Fitting a nanobody to a DUF4296 protein

A helical surface that mixes greasy side chains with charged ones poses an awkward chemical problem. A binder has to cover the leucines and valines without stranding nearby acids and lysines away from water and without partners. Here that surface belongs to a DUF4296 domain-containing protein from the Bacteroidota/Chlorobiota group, and the binder is a nanobody.

Target sequence: MRIFLIIFSTLLFGCSKQKPVLSQADREFASIMVEVYLANGLANQLKNGNRDSFRNVLVYDILKNNDLDTMTFNRQIKKFEQNPEKFKLLYDTINRRLEVLRGNK

Starting nanobody: QVQLVESGGGSVQPGGSLRLSCVVSGYTSSIRITGWFRQVPGKGLEWVSGIRVPDGTTYYADSVKGRFTISQDNAKNTVYLQMNSLKPEDTAMYYCAAVTGAGGERSLRIYWGKGTQVTVSS

All structures here are computed, and each change in affinity reflects how a structure prediction model rates the interface, with nothing measured. Numbering runs sequentially along each chain, without an antibody scheme.

At the start, nanobody framework residues F37, L45 and W47 cover a patch around target L46 and F54. Among the binding loops, CDR1 pairs R32 with target E35 and D61, CDR2 pairs R52 with target D61, and CDR3 lays L108 against target L38, A39 and L42. Each variant is built on the best design so far, the template, and compared with it. Residues belong to the nanobody unless marked as the target's.

What do R52K and V99W do to the starting design?

Prediction: Affinity falls sharply. In the template, R52 forms a salt bridge with target D61, and V99 rests against target L58. The variant cannot be placed reliably, so the cause is uncertain: lysine may replace arginine poorly, or tryptophan may be too bulky.

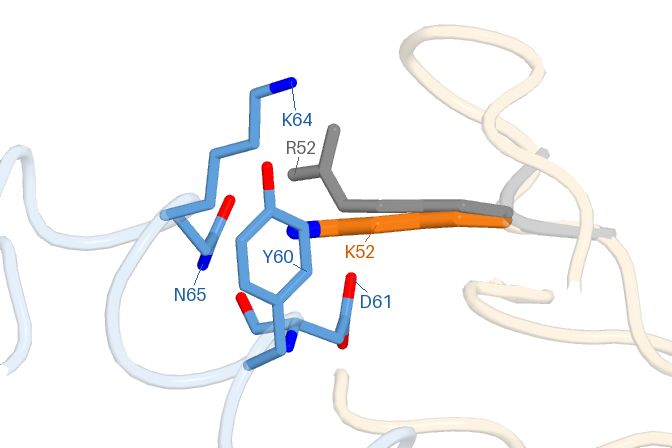
R52K, overlaid on the template's pose, near target Y60, D61, K64 and N65, with the old side chain gray, the new one orange and target residues blue. Dashes in these pictures mark polar contacts in a single prediction; the description keeps to bonds found in a majority of the models.

How does CDR3 respond to G104A, S107D and R109N?

Prediction: Affinity rises, and this variant becomes the template. Where serine only grazed the target, D107 sits against target L38 and forms a salt bridge with target K105. A104 and N109 make only glancing contact. The new charge pair is a plausible contributor, though the mutations are not tested separately.

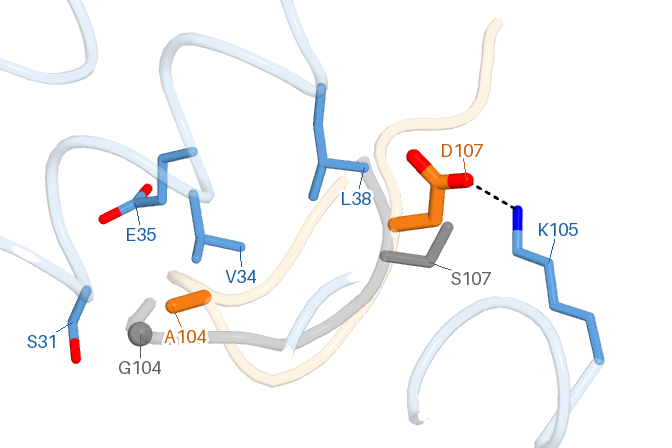
S107D and G104A with target S31, V34, E35, L38 and K105.

What about T34I with G103K?

Prediction: The pair raises predicted affinity, and both are carried forward. K103 reaches a hydrogen bond with the backbone of target N65, where glycine had no lasting contact. Position 34 stays off the target before and after, so any effect there is probably indirect.

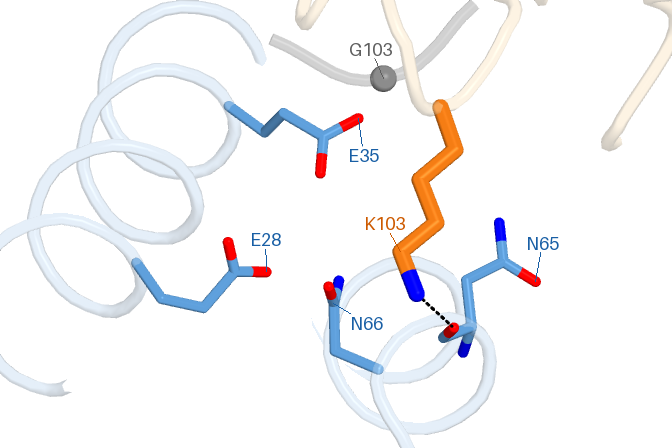
G103K with target E28, E35, N65 and N66.

What follows from D107G and L108F?

Prediction: A large fall in affinity. G107 cannot keep the salt bridge to target K105, while F108 meets the same target residues as leucine: L38, A39 and I62. The bonds from K103 to target N65 and R106 to target E28 also vanish, suggesting a shifted loop.

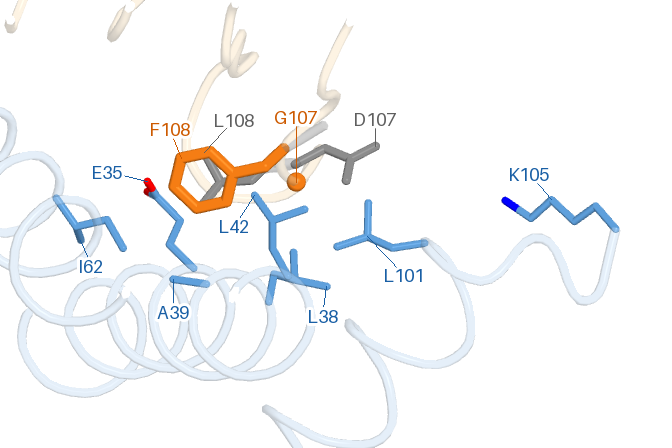
L108F and D107G with target L38, A39, I62, L101 and K105.

And if L108F comes with R32H?

Prediction: Affinity falls steeply. H32 hydrogen-bonds to target N65 but gives up arginine's salt bridges to target E35 and D61, as expected of a shorter, mostly neutral side chain. F108 trades target I62 for L42, and framework E46 loses its hydrogen bond to target N50.

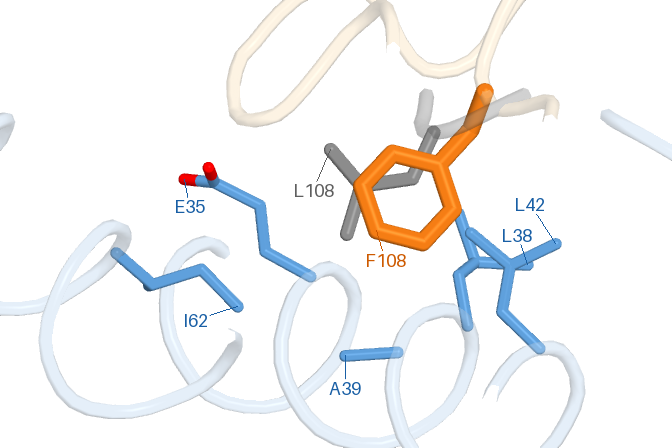
L108F among target E35, L38, A39, L42 and I62.

How do R32G and Y59E fare?

Prediction: Affinity drops far below the template's, and the model finds no convincing arrangement. Glycine removes the positive charge facing target E35 and D61, while glutamate puts an acid where tyrosine lay against target V57 and Y60. Either could be costly.

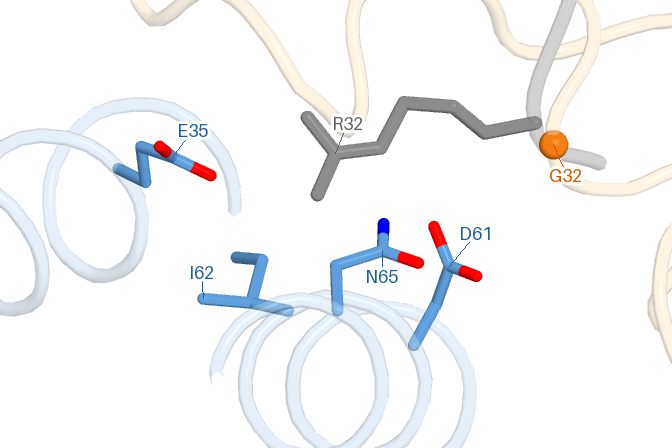
R32G with target E35, D61, I62 and N65.

What happens with R106Y and D107E?

Prediction: Affinity falls. In the template, R106 bridges to target E28 and E35 and hydrogen-bonds to target N66, while D107 pairs with target K105. Neither replacement holds a steady contact, even though glutamate preserves the negative charge.

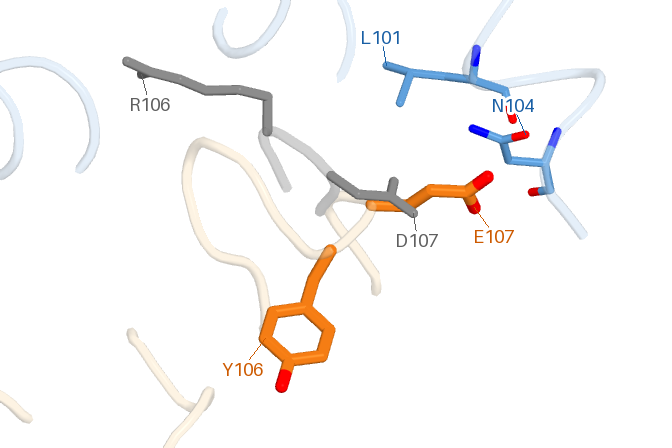
R106Y and D107E near target L101 and N104, with the template overlaid on the new pose.

Where do D107L and L108F lead?

Prediction: To a steep fall in affinity. L107 still touches target L101 but cannot pair with target K105, and F108 adds contact with target E35. Both R52 and K103 lose hydrogen bonds to target N65. Extra hydrophobic bulk apparently does not repay the lost polar bonds.

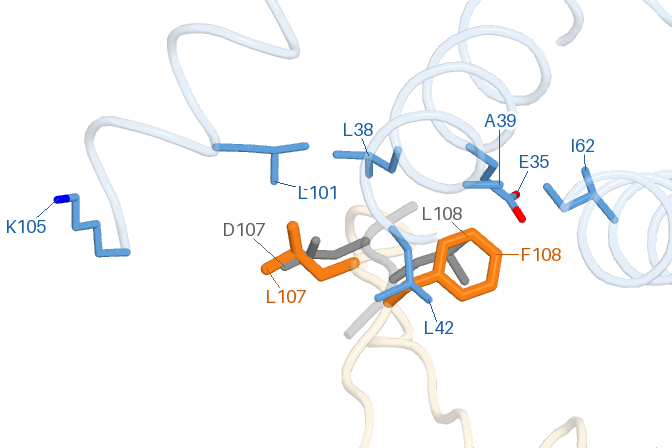
L108F and D107L with target E35, L38, A39, I62, L101 and K105.

What is the effect of R32F with I110V?

Prediction: Affinity falls heavily, with no dependable complex to inspect. Phenylalanine offers no charge to the target acids that R32 engaged, and valine shortens a side chain that touched target L42. The lost charge is a reasonable suspect, but it is not isolated.

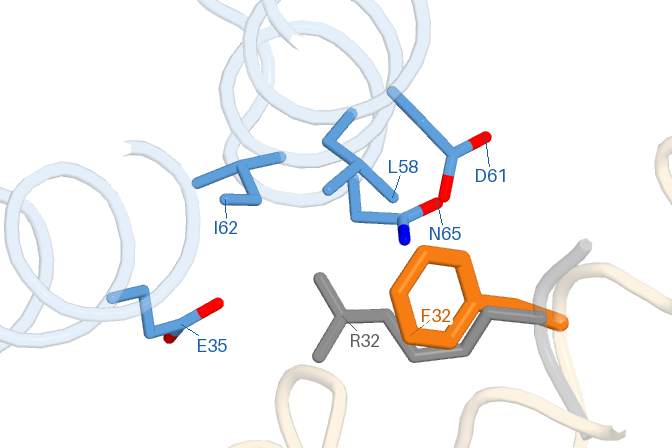
R32F with target E35, L58, D61, I62 and N65.

How does the aromatic pair R106Y and D107W do?

Prediction: Modelled affinity falls. W107 finds target L38, but Y106 has no stable partner, and the salt bridges from both positions are gone. Rings seem a poor exchange for charges beside target E28, E35 and K105.

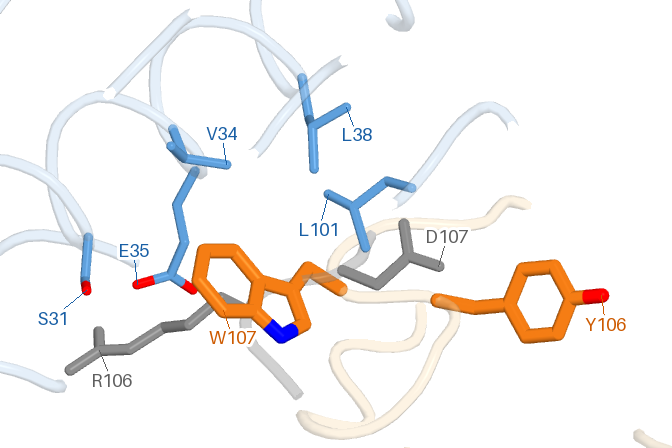
R106Y and D107W near target S31, V34, E35, L38 and L101, with the template overlaid on the new pose.

What comes of Y59R and R106F?

Prediction: A fall in affinity. F106 lies against target S31, V34, E35, R97 and L101, yet cannot make arginine's salt bridges. R59 keeps tyrosine's contact with target V57 but loses target Y60. Broad contact evidently need not mean a better interface.

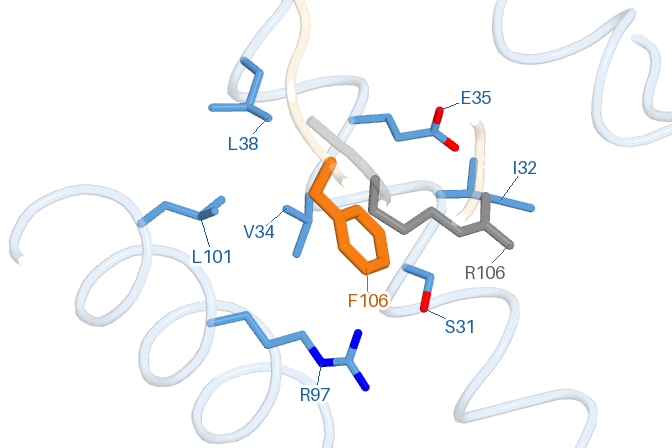
R106F with target S31, V34, E35, R97 and L101.

What if V99I, D107S and N109P arrive together?

Prediction: Affinity goes down. I99 extends valine's reach from target L58 to F54 as well. However, target K105 loses both its salt bridge from D107 and its hydrogen bond from N109, and proline may also constrain the loop.

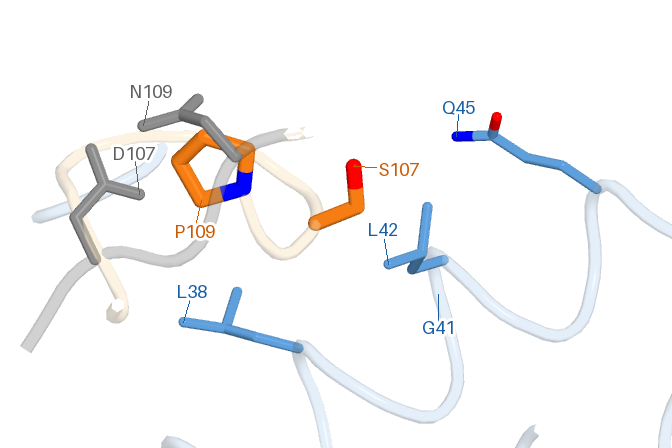
D107S and N109P near target L38, G41, L42 and Q45, with the template overlaid on the new pose.

How do D107E and L108Q compare with the template?

Prediction: They lower predicted affinity. Polar Q108 leaves the hydrophobic patch of target L38, A39 and I62 that leucine covered, and E107 only brushes target K105. R32 also loses its bridge to target E35, so the disturbance appears to spread beyond CDR3.

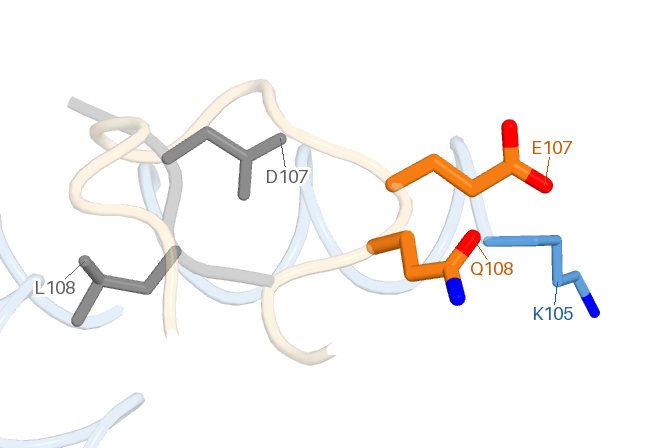
L108Q and D107E near target K105, with the template overlaid on the new pose.

What do R52Y and K103T bring?

Prediction: Affinity falls a long way, and the binding geometry becomes uncertain. The template uses R52 to pair with target D61, and both R52 and K103 to hydrogen-bond to target N65. Removing these long, positive side chains probably weakens that network.

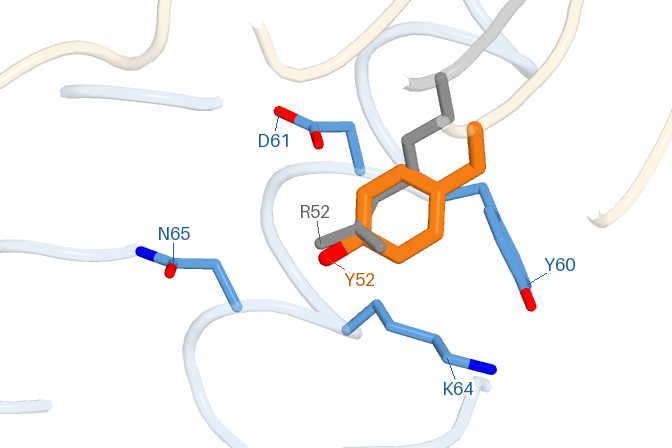
R52Y with target Y60, D61, K64 and N65.

What about two threonines, A102T and E105T?

Prediction: Affinity rises, making this the new template. T102 now grazes target E35, and T105 only skims target L101, as glutamate did. K103 gains contact with target N66, while R52 loses its hydrogen bond to target N65. These small shifts do not clearly explain the gain.

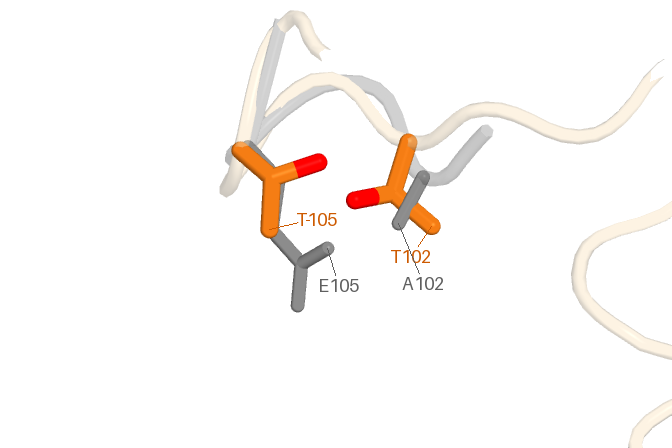
E105T and A102T, with no target residue close enough to draw.

How does this template take Y59H and L108I?

Prediction: Affinity holds about level, and the template is kept. H59 retains target V57 but not Y60. I108 stays on target E35 and L38, exchanging target A39 and L42 for I62. A ring for a ring and one aliphatic side chain for another seem tolerable together.

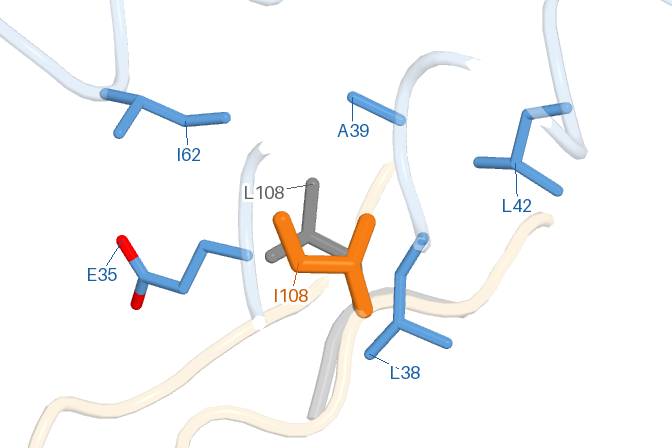
L108I among target E35, L38, A39, L42 and I62.

What results from Y59L with D107P?

Prediction: Affinity falls sharply. L59 loses target Y60, and P107 has only a light touch on target L101, where aspartate rested. Further away, I33 lets go of target V57 and L58, and L45 of target L46, which suggests a wider loosening of the hydrophobic interface.

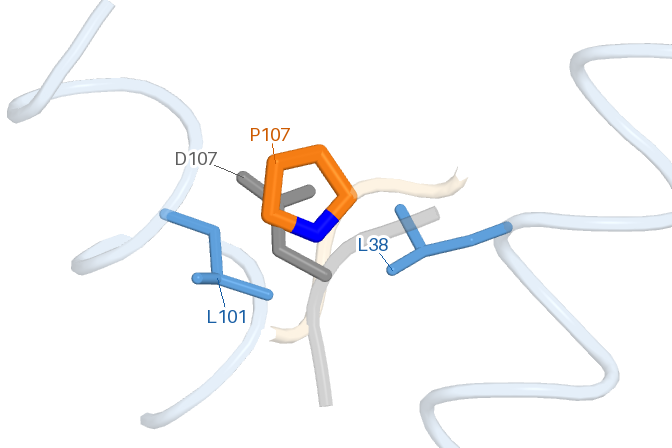
D107P with target L38 and L101.

How do R32L, K103H and D107F behave together?

Prediction: The fall in affinity is large, and no trustworthy pose emerges. In the template, R32 pairs with target D61, K103 engages target N65 and N66, and D107 touches target L101. Lost polar bonds may be responsible, but the mutations cannot be disentangled.

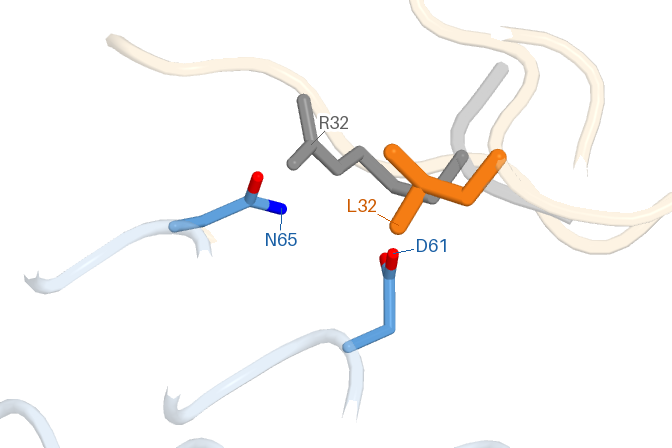
R32L with target D61 and N65.

What changes with R52G and D107R?

Prediction: Affinity drops steeply. G52 loses the salt bridge to target D61 and the contact with target K64, although T57 picks up a hydrogen bond to that lysine. R107 still lies against target L101, but brings a positive charge near target K105, which may add to the cost.

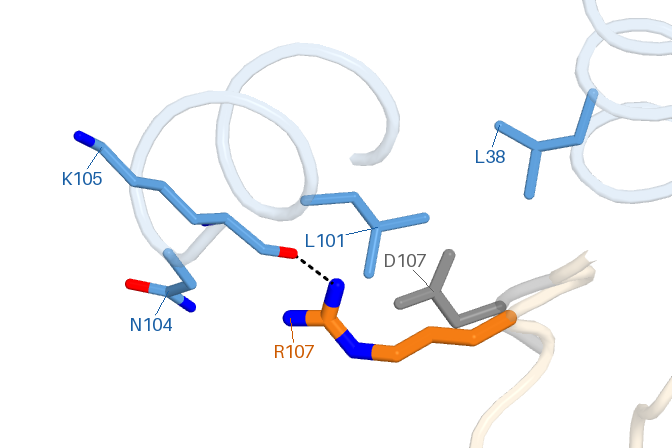
D107R with target L38, L101, N104 and K105.

The best design overall carries T34I, A102T, G103K, G104A, E105T, S107D and R109N. Its predicted affinity is far above the starting nanobody's, and its interface is modelled with confidence.

Final nanobody: QVQLVESGGGSVQPGGSLRLSCVVSGYTSSIRIIGWFRQVPGKGLEWVSGIRVPDGTTYYADSVKGRFTISQDNAKNTVYLQMNSLKPEDTAMYYCAAVTGTKATRDLNIYWGKGTQVTVSS

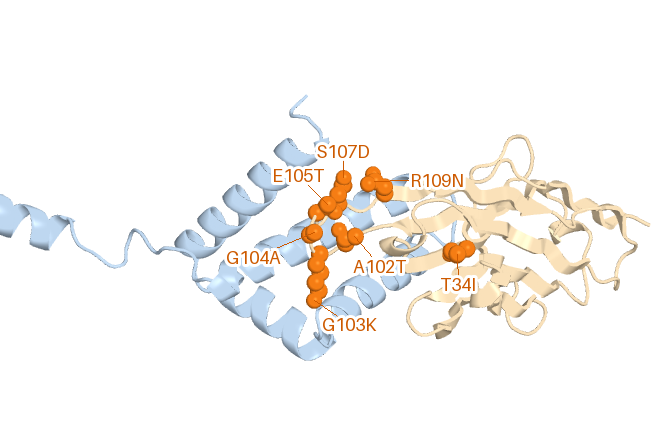
The final complex, with the target pale blue, the nanobody pale orange and side chains that differ from the start as orange spheres.

For this target, the predictions favor hydrophobic contact supported by long, positive side chains. R32 and R52 pair with target D61, R106 pairs with target E28 and E35, and K103 reaches the backbone of target N65. Every variant that replaces one of these loses predicted affinity, though always alongside other mutations. The same holds for D107, whose salt bridge to target K105 is absent from the final model, leaving its role less clear.

Position 108 appears to suit leucine or isoleucine against target L38, and position 59 a ring against target V57. I33, F37, L45 and W47 supply hydrophobic contact but are never varied, while V99 and I110 cover target L58 and L42. The predictions argue against phenylalanine or glutamine at 108, against rings at 106, and above all against giving up the arginines that face target D61.